# Designing an antibody against a basic patch on a sulfurtransferase

How does an antibody grip a surface crowded with lysine and arginine? These side chains are long, flexible and comfortable in water, so a binder must repay the cost of holding them still and shedding their solvent. The target here, a sulfurtransferase, poses this problem at a largely helical site.

Target sequence: MAIEANGKTFETDEEGYLVNLSEWEPAVAEVMAKEDDLELTDEHWDIINFLREYYEEYQIAPAVRVLTKAVGKKLGKEKGNSKYLYALFPYGPGKQACRFAGLPKPTGCI

Starting antibody variable domains: VH: EVQLLESGGGLVQPGGSLRLSCAASGFTFSSYDMAWVRQAPGKGLEWVSLLWDDGSVAYYADSVKGRFTISRDNSKNTLFLQMNRLRVEDTAVYFCVRIHPASLWAADLWGRGTLVTVSS VL: DIQMTQSPSTLSASVGDRVTMTCRASQTIHQHLAWYQQKPGKAPKLLIYQASNLQSGIPSRFSGSGSGTEFTLTISSLQPDDVATYYCQQEFDDSTFGLGTKVEIK

Predicted complex (target, then binder):
């Protein structure tokens, strides 16, 4: 499967995840979000950027619990909960946020 | 054997203080978020406080905020609850709990509980 | 605050019966629900996490289903050992417990 951004074609798997992480660019996230009827705000980008930094360091997509706790540490403990993340990523904060960030499907997601 | 053992409960007058301890054994304590859940006699369950595995973030129920302090010592595998300015409505069995790895709040291991009675 | 309503308050059934009980949330909690069993004088025991995942060591006659606002715990064939109070817990926005469903044998 594939998406189009900035005049380029990006290959995706059956679930919409990028096949090649190194090809990711911000326009990919914007196109994926638009396909989900979302407009990315600064708060979305804070989370997307965190996910990309996390993956660069650890070479694994974080589970939703790890993401939620990291959001609580960076943005404040009142935002370290599922309600806040679902307000930003209605179709699943782990899966949707990782997909936009060009990361693999998260492991241990429940 | 994987277990949690609470201690420090007892009878105290309103306005008094108690410190609960929870000794963990049989698992890697520093890898788990931990919490306190209480149950008043004949009543349902109420979460009290939760503390992340590294101790960096604590949550409190509104009913205990400002009066109770959760803490942990990962080198001693021990969770604590300092309870100040106790009220009659704080009377309950207090359970030490371990949070399930896939959850933020759901507890997969419970201690036997310690009874706190606040009475004149 | 997300309120959790459990029904029925008390349920009487015979050994071998299929038993269902419900938990309703005041707003969507997606799949962020757990079920517990508690026998008198004992600590609660986790049965189900994330709405439908069976906790390790729990008999397969227990199952959970539902998402959004309505959730069901099912015991496919009630055993004498299943006499207990059952609580649901949401973990979507902080946490709250339901008031429980007491299960009795006729």
């Amino acid at each position: 499967m594939a998406i189009e951004a900035n005049g380029k074609t990006f290959e995706t798997d059956e679930e919409g995840y990028l096949v090649n992480l190194s090809e990711w660019e911000p326009a990919v996230a914007e196109v994926m979000a638009k396909e989900d009827d979302l407009e990315l705000t600064d708060e979305h980008w804070d989370i997307i950027n965190f996910l990309r930094e996390y993956y660069e360091e650890y070479q694994i997509a974080p589970a939703v619990r790890v993401l939620t706790k990291a959001v609580g540490k960076k943005l404040g403990k009142e935002k370290g909960n599922s309600k806040y993340l679902y307000a930003l990523f209605p179709y699943g904060p782990g899966k949707q946020a990782c997909r936009f960030a060009g990361l693999p499907k998260p492991t241990g997601c429940i | 054997e994987v277990q949690l053992l609470e201690s420090g409960g007892g009878l105290v007058q309103p306005g008094g203080s108690l410190r609960l301890s929870c000794a963990a054994s049989g698992f890697t304590f520093s890898s788990y978020d931990m919490a306190w859940v209480r149950q008043a006699p004949g009543k349902g369950l109420e979460w009290v406080s939760l503390l992340w595995d590294d101790g960096s973030v604590a949550y409190y129920a509104d009913s205990v905020k400002g009066r109770f302090t959760i803490s942990r010592d990962n080198s001693k595998n021990t969770l604590f609850l300092q309870m100040n300015r106790l009220r009659v409505e704080d009377t309950a069995v207090y359970f030490c709990v371990r949070i399930h790895p896939a959850s933020l709040w759901a507890a997969d291991l419970w201690g036997r509980g310690t009874l706190v009675t606040v009475s004149s | 605050d997300i309120q959790m309503t459990q029904s029925p308050s008390t349920l009487s059934a015979s050994v071998g019966d299929r038993v269902t009980m419900t938990c309703r949330a005041s707003q969507t909690i997606h799949q962020h629900l757990a079920w517990y069993q508690q026998k008198p004088g004992k600590a609660p025991k986790l049965l189900i996490y994330q709405a439908s995942n069976l906790q390790s060591g729990i008999p397969s006659r227990f199952s959970g289903s539902g998402s959004g606002t309505e959730f069901t715990l099912t015991i496919s064939s009630l055993q004498p050992d299943d006499v207990a109070t059952y609580y649901c817990q949401q973990e979507f926005d902080d946490s709250t417990f339901g008031l429980g469903t007491k299960v009795e044998i006729k």

All structures and binding effects described here come from computation, and none is a laboratory observation. Residues are numbered sequentially along each chain. Each step makes a substitution in the parent sequence, the best design so far, and is carried forward only if it improves on that parent.

## Light-chain H30→K

What happens when lysine replaces this histidine? Predicted affinity is far lower. Light-chain H30 rests against target Y86, whereas the lysine variant cannot be placed reliably on the target. Losing the ring and bringing positive charge to a basic surface may both contribute.

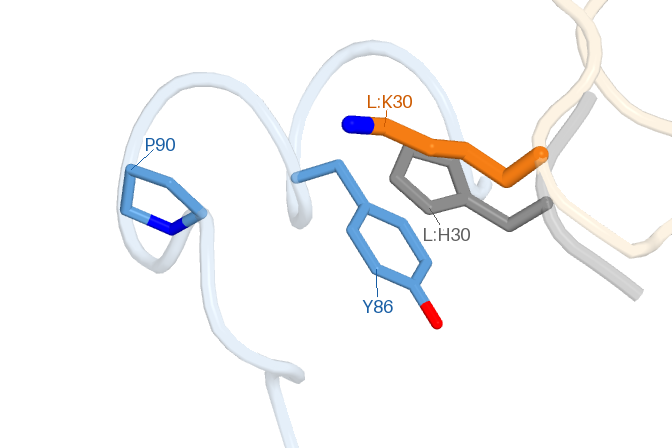
Light-chain H30→K, with the old side chain in gray, the new one in orange, and target Y86 and P90 in blue. The close-ups each come from a single predicted structure, whose polar contacts are dashed; the text counts only contacts that most of the models share.

## Heavy-chain D53→K

How does reversing a charge play out? The calculation strongly disfavors it. Heavy-chain D53 forms a salt bridge with target K69, and with lysine there, no dependable complex emerges. An attraction has probably become a repulsion.

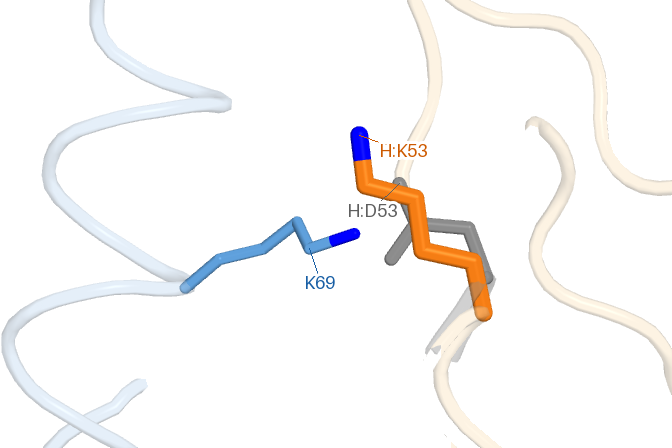
Heavy-chain D53→K beside target K69.

## Heavy-chain D53→R

What about arginine at the same position? Predicted affinity again falls far below that of the parent sequence, and the binding geometry is uncertain. Arginine spreads its charge more widely than lysine, but it is still positive and cannot replace aspartate as a partner for target K69.

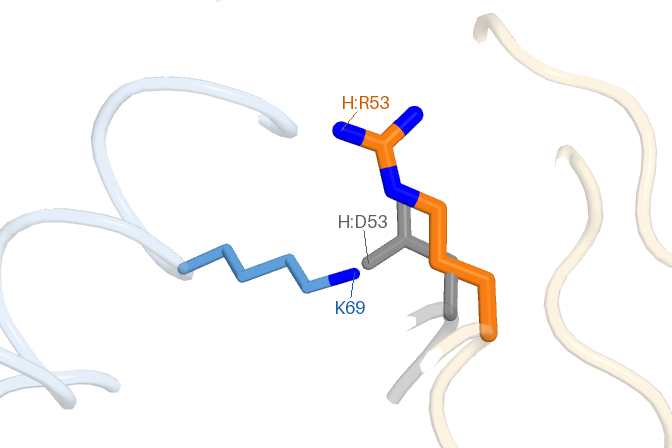
Heavy-chain D53→R beside target K69.

## Heavy-chain V57→Q

Does a polar side chain suit this position? Glutamine is heavily disfavored by the calculation. Heavy-chain V57 lies against target K77, while the variant has no trustworthy placement. Lysine has a hydrocarbon stem beneath its charged tip, and compact, nonpolar valine may suit that stem better than a longer amide does.

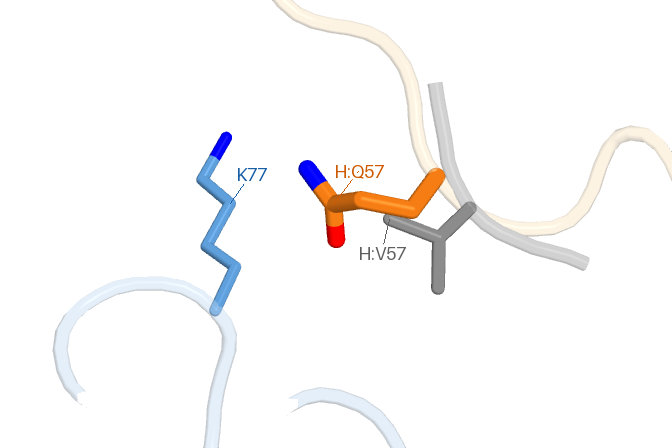
Heavy-chain V57→Q with target K77.

## Heavy-chain D33→T

What follows from exchanging this acid for a small hydroxyl-bearing residue? Predicted affinity is lower. Heavy-chain D33 makes salt bridges to target R65 and K69, but threonine only grazes K69. Elsewhere, heavy-chain L104 gains contact with target R65, and light-chain H32 gains a hydrogen bond to target Y86. These apparently do not repay the lost charge pairing.

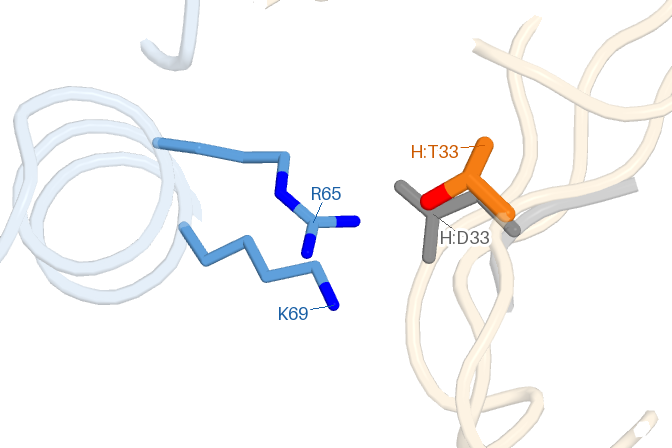
Heavy-chain D33→T with target R65 and K69.

## Heavy-chain D53→S

How does a neutral residue fare at position 53? The calculation disfavors serine, which gives up the salt bridge and keeps only a faint contact with target K69. The penalty is smaller than with lysine or arginine, suggesting that removing the attraction has one cost and adding a long, positive side chain has another.

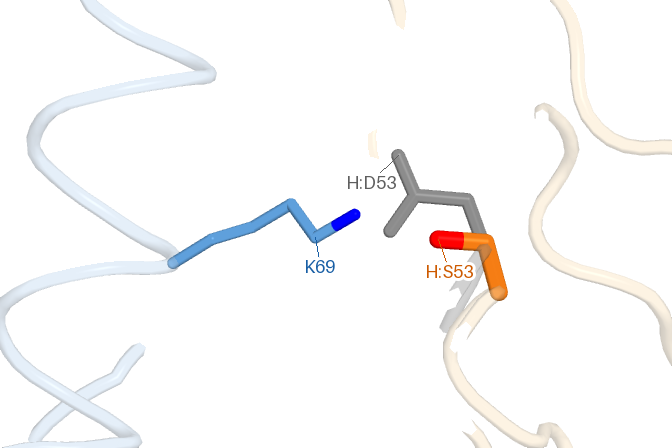
Heavy-chain D53→S beside target K69.

## Light-chain F92→L

Can leucine take the place of phenylalanine? This step gives much lower predicted affinity. Light-chain F92 nestles against target S82, K83 and Y86, and its backbone hydrogen-bonds to that of K83. The leucine variant yields no convincing complex. Leucine is also hydrophobic, so the size or flat shape of the ring probably matters.

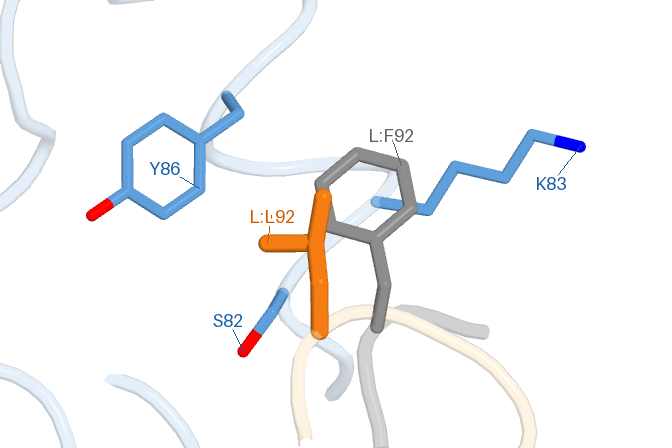
Light-chain F92→L with target S82, K83 and Y86.

## Heavy-chain D33→L

What does a hydrophobic residue do at position 33? It is strongly disfavored by the calculation, and the antibody's placement becomes doubtful. Leucine cannot reproduce the aspartate's salt bridges to target R65 and K69. It fares worse than threonine, perhaps because it also pushes nonpolar bulk against those charges.

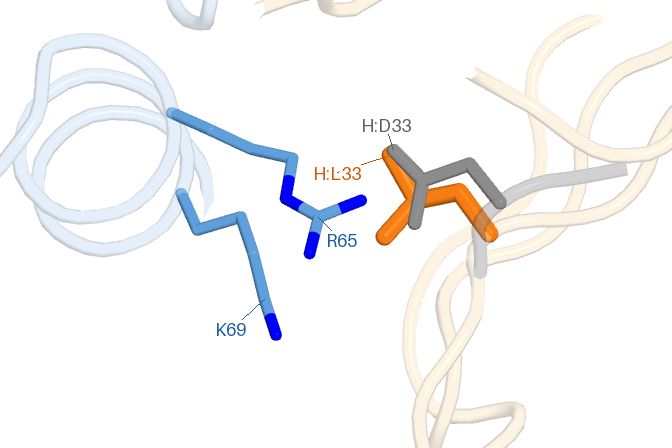
Heavy-chain D33→L with target R65 and K69.

## Light-chain D93→Q

How does an amide compare with an acid here? Glutamine lowers predicted affinity. Both side chains lie against target K83, but the aspartate's salt bridge becomes a hydrogen bond. Because the contact survives, the missing negative charge is the likely cause.

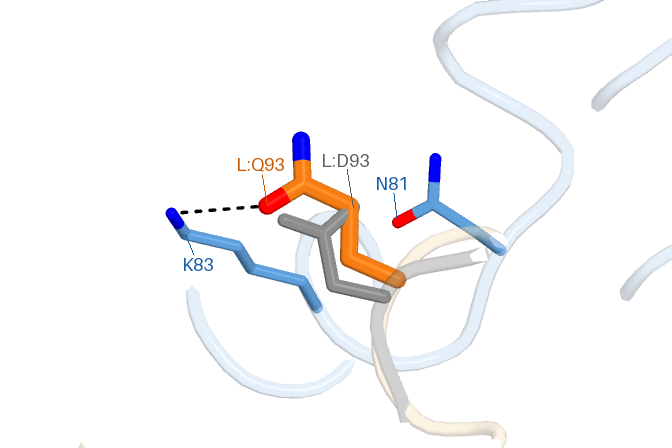
Light-chain D93→Q near target N81 and K83.

## Light-chain Y49→W

What is the effect of a larger aromatic ring in the framework? Predicted affinity is about the same, so the parent sequence stays. Neither tyrosine nor tryptophan makes a lasting contact with the target, which plausibly explains the indifference.

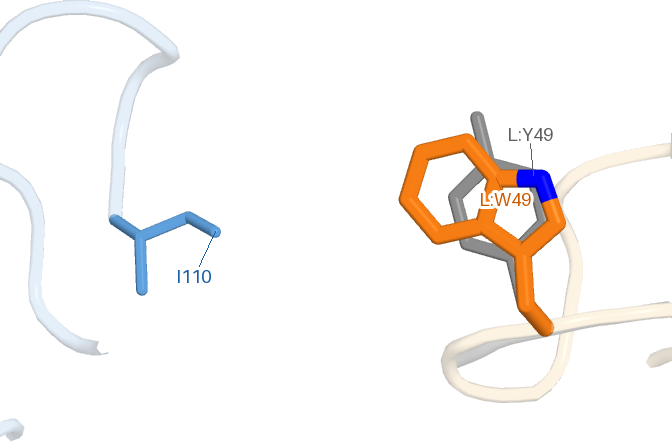
Light-chain Y49→W with target I110.

## Light-chain Q50→I

Does it matter whether this loop residue is polar or hydrophobic? The calculation shows no real preference, and glutamine is retained. Neither side chain engages the target consistently, a reminder that belonging to a binding loop does not guarantee a part in the interface.

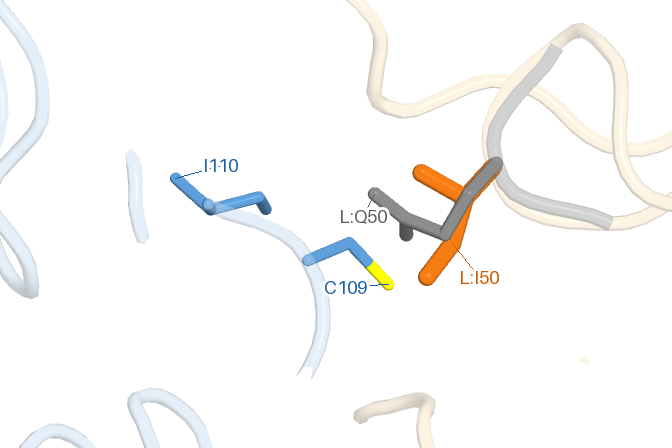
Light-chain Q50→I with target C109 and I110.

## Light-chain F92→M

How does flexible methionine do at position 92? Predicted affinity drops sharply. The phenylalanine's fit against target S82, K83 and Y86 gives way to an unresolved binding arrangement. Together with the leucine result, this suggests that hydrophobicity alone cannot stand in for the ring.

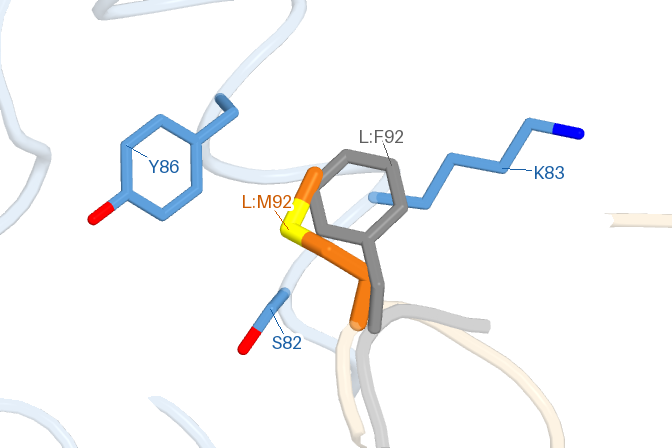
Light-chain F92→M with target S82, K83 and Y86.

## Heavy-chain W52→D

What if an acid replaces this tryptophan? The substitution is strongly disfavored by the calculation. Heavy-chain W52 lies against target K69 and K73, and the aspartate variant finds no reliable orientation. Although its charge complements lysine, aspartate lacks the broad face on which those side chains presumably rest.

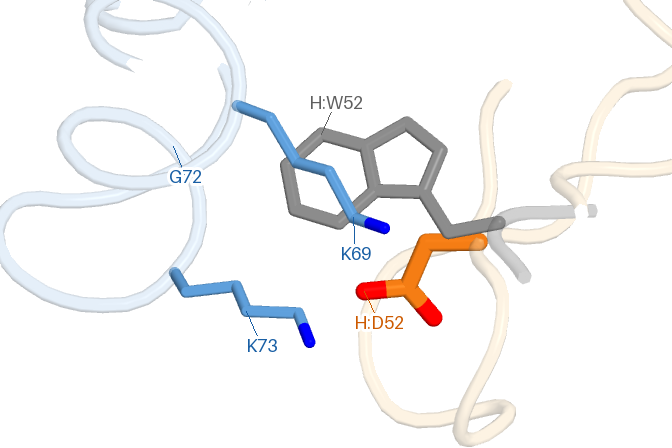
Heavy-chain W52→D with target K69, G72 and K73.

## Light-chain H32→R

What comes of arginine's longer reach at this position? Predicted affinity is lower. Light-chain H32 sits against target S82 and Y86, whereas arginine merely brushes them, along with target V64 and I110. A compact fit seems to be worth more than scattered, glancing contacts, and the added positive charge may also hurt.

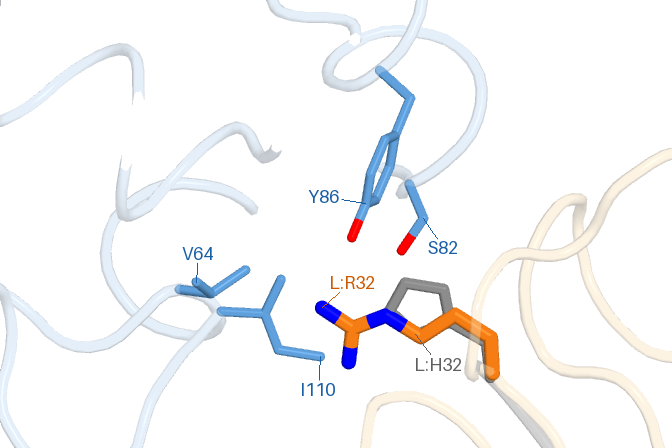
Light-chain H32→R with target V64, S82, Y86 and I110.

## Heavy-chain W52→E

How does the longer acid, glutamate, fare at position 52? It too gives far lower predicted affinity. The ring that meets target K69 and K73 is gone, and no credible complex results. Extra reach apparently does not make a carboxylate a substitute for an aromatic surface.

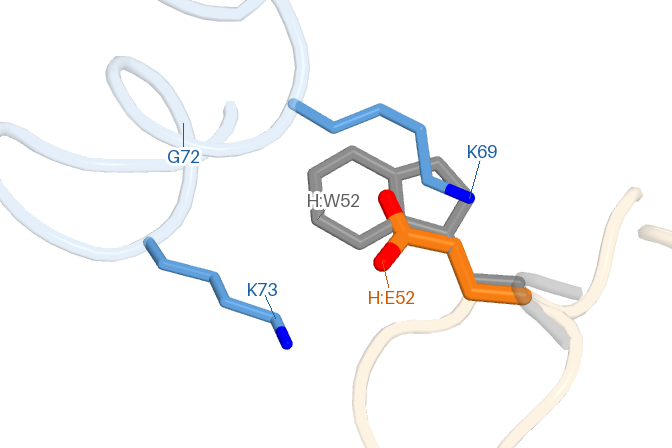
Heavy-chain W52→E, laid onto the parent's pose, with target K69, G72 and K73.

## Light-chain D94→S

What happens when this aspartate becomes serine? Predicted affinity is higher, and the variant becomes the parent sequence. Neither residue holds a steady contact with the target, so the contacts do not explain the gain. Unlike neighboring light-chain D93, this acid has no salt bridge to the target to lose.

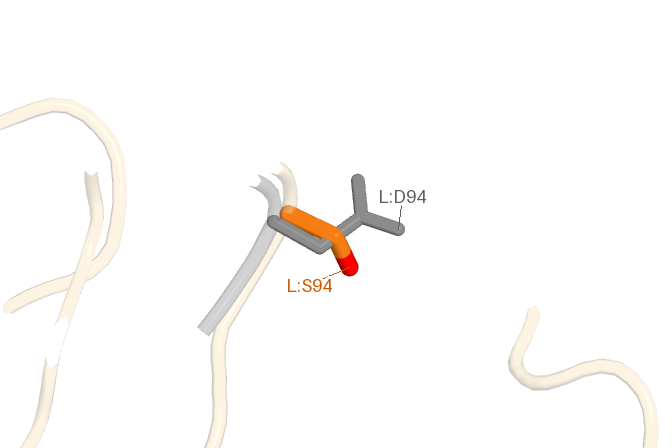
Light-chain D94→S, with no target residue close enough to be drawn.

## Heavy-chain W52→Y

With light-chain S94 in place, how does tyrosine compare with tryptophan? The calculation favors it, and it is carried forward. In the new parent, heavy-chain W52 contacts target K69, G72 and K73; tyrosine keeps the contacts with the lysines. Heavy-chain V57 now also meets target K73, and the backbone of heavy-chain P101 regains a hydrogen bond to target R65 seen in the starting design. Light-chain Q31 loses contact with target I110. The smaller ring may preserve the aromatic face that the acids lack while letting nearby loops settle.

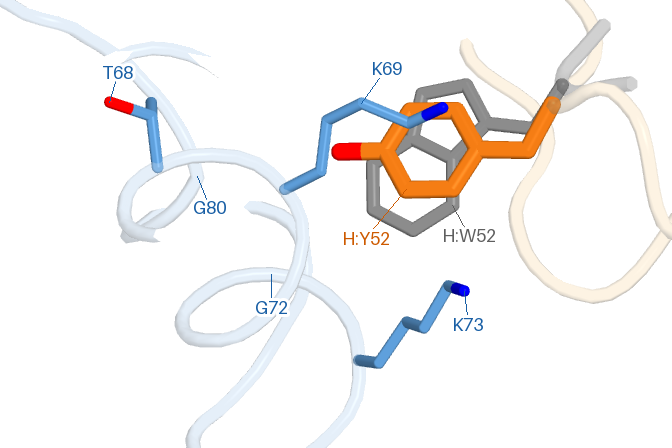
Heavy-chain W52→Y with target T68, K69, G72, K73 and G80.

## Light-chain D94→S / heavy-chain W52→Y

The best design overall combines these substitutions. Its predicted affinity is far higher than that of the starting antibody, although confidence in the modelled interface is only moderate.

Final sequence: VH: EVQLLESGGGLVQPGGSLRLSCAASGFTFSSYDMAWVRQAPGKGLEWVSLLYDDGSVAYYADSVKGRFTISRDNSKNTLFLQMNRLRVEDTAVYFCVRIHPASLWAADLWGRGTLVTVSS VL: DIQMTQSPSTLSASVGDRVTMTCRASQTIHQHLAWYQQKPGKAPKLLIYQASNLQSGIPSRFSGSGSGTEFTLTISSLQPDDVATYYCQQEFDSSTFGLGTKVEIK

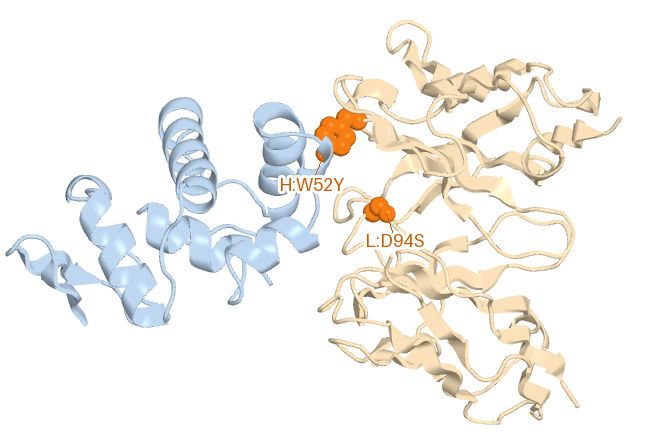
The final complex, with the target in pale blue, the antibody in pale orange, and the substituted side chains as orange spheres.

## What this target wants from a binder

The predictions favor acids that pair directly with the target's positive charges: heavy-chain D33 with R65 and K69, heavy-chain D53 with K69, and light-chain D93 with K83. Heavy-chain D54 pairs similarly with target K73, though no step tests it.

They also favor rings and close-fitting surfaces. Heavy-chain position 52 does best with an aromatic against target K69 and K73, with tyrosine ahead of tryptophan, and heavy-chain V57 suits target K77. Light-chain F92, H30 and H32 together cover the patch formed by target S82, K83 and Y86. Away from direct contact, serine is preferred to aspartate at light-chain position 94.

The changes to avoid, by these calculations, are adding positive charge at the interface, neutralizing a salt-bridging acid, swapping the contact valine for glutamine, and replacing a contact ring with a nonaromatic side chain, even one whose charge complements the target.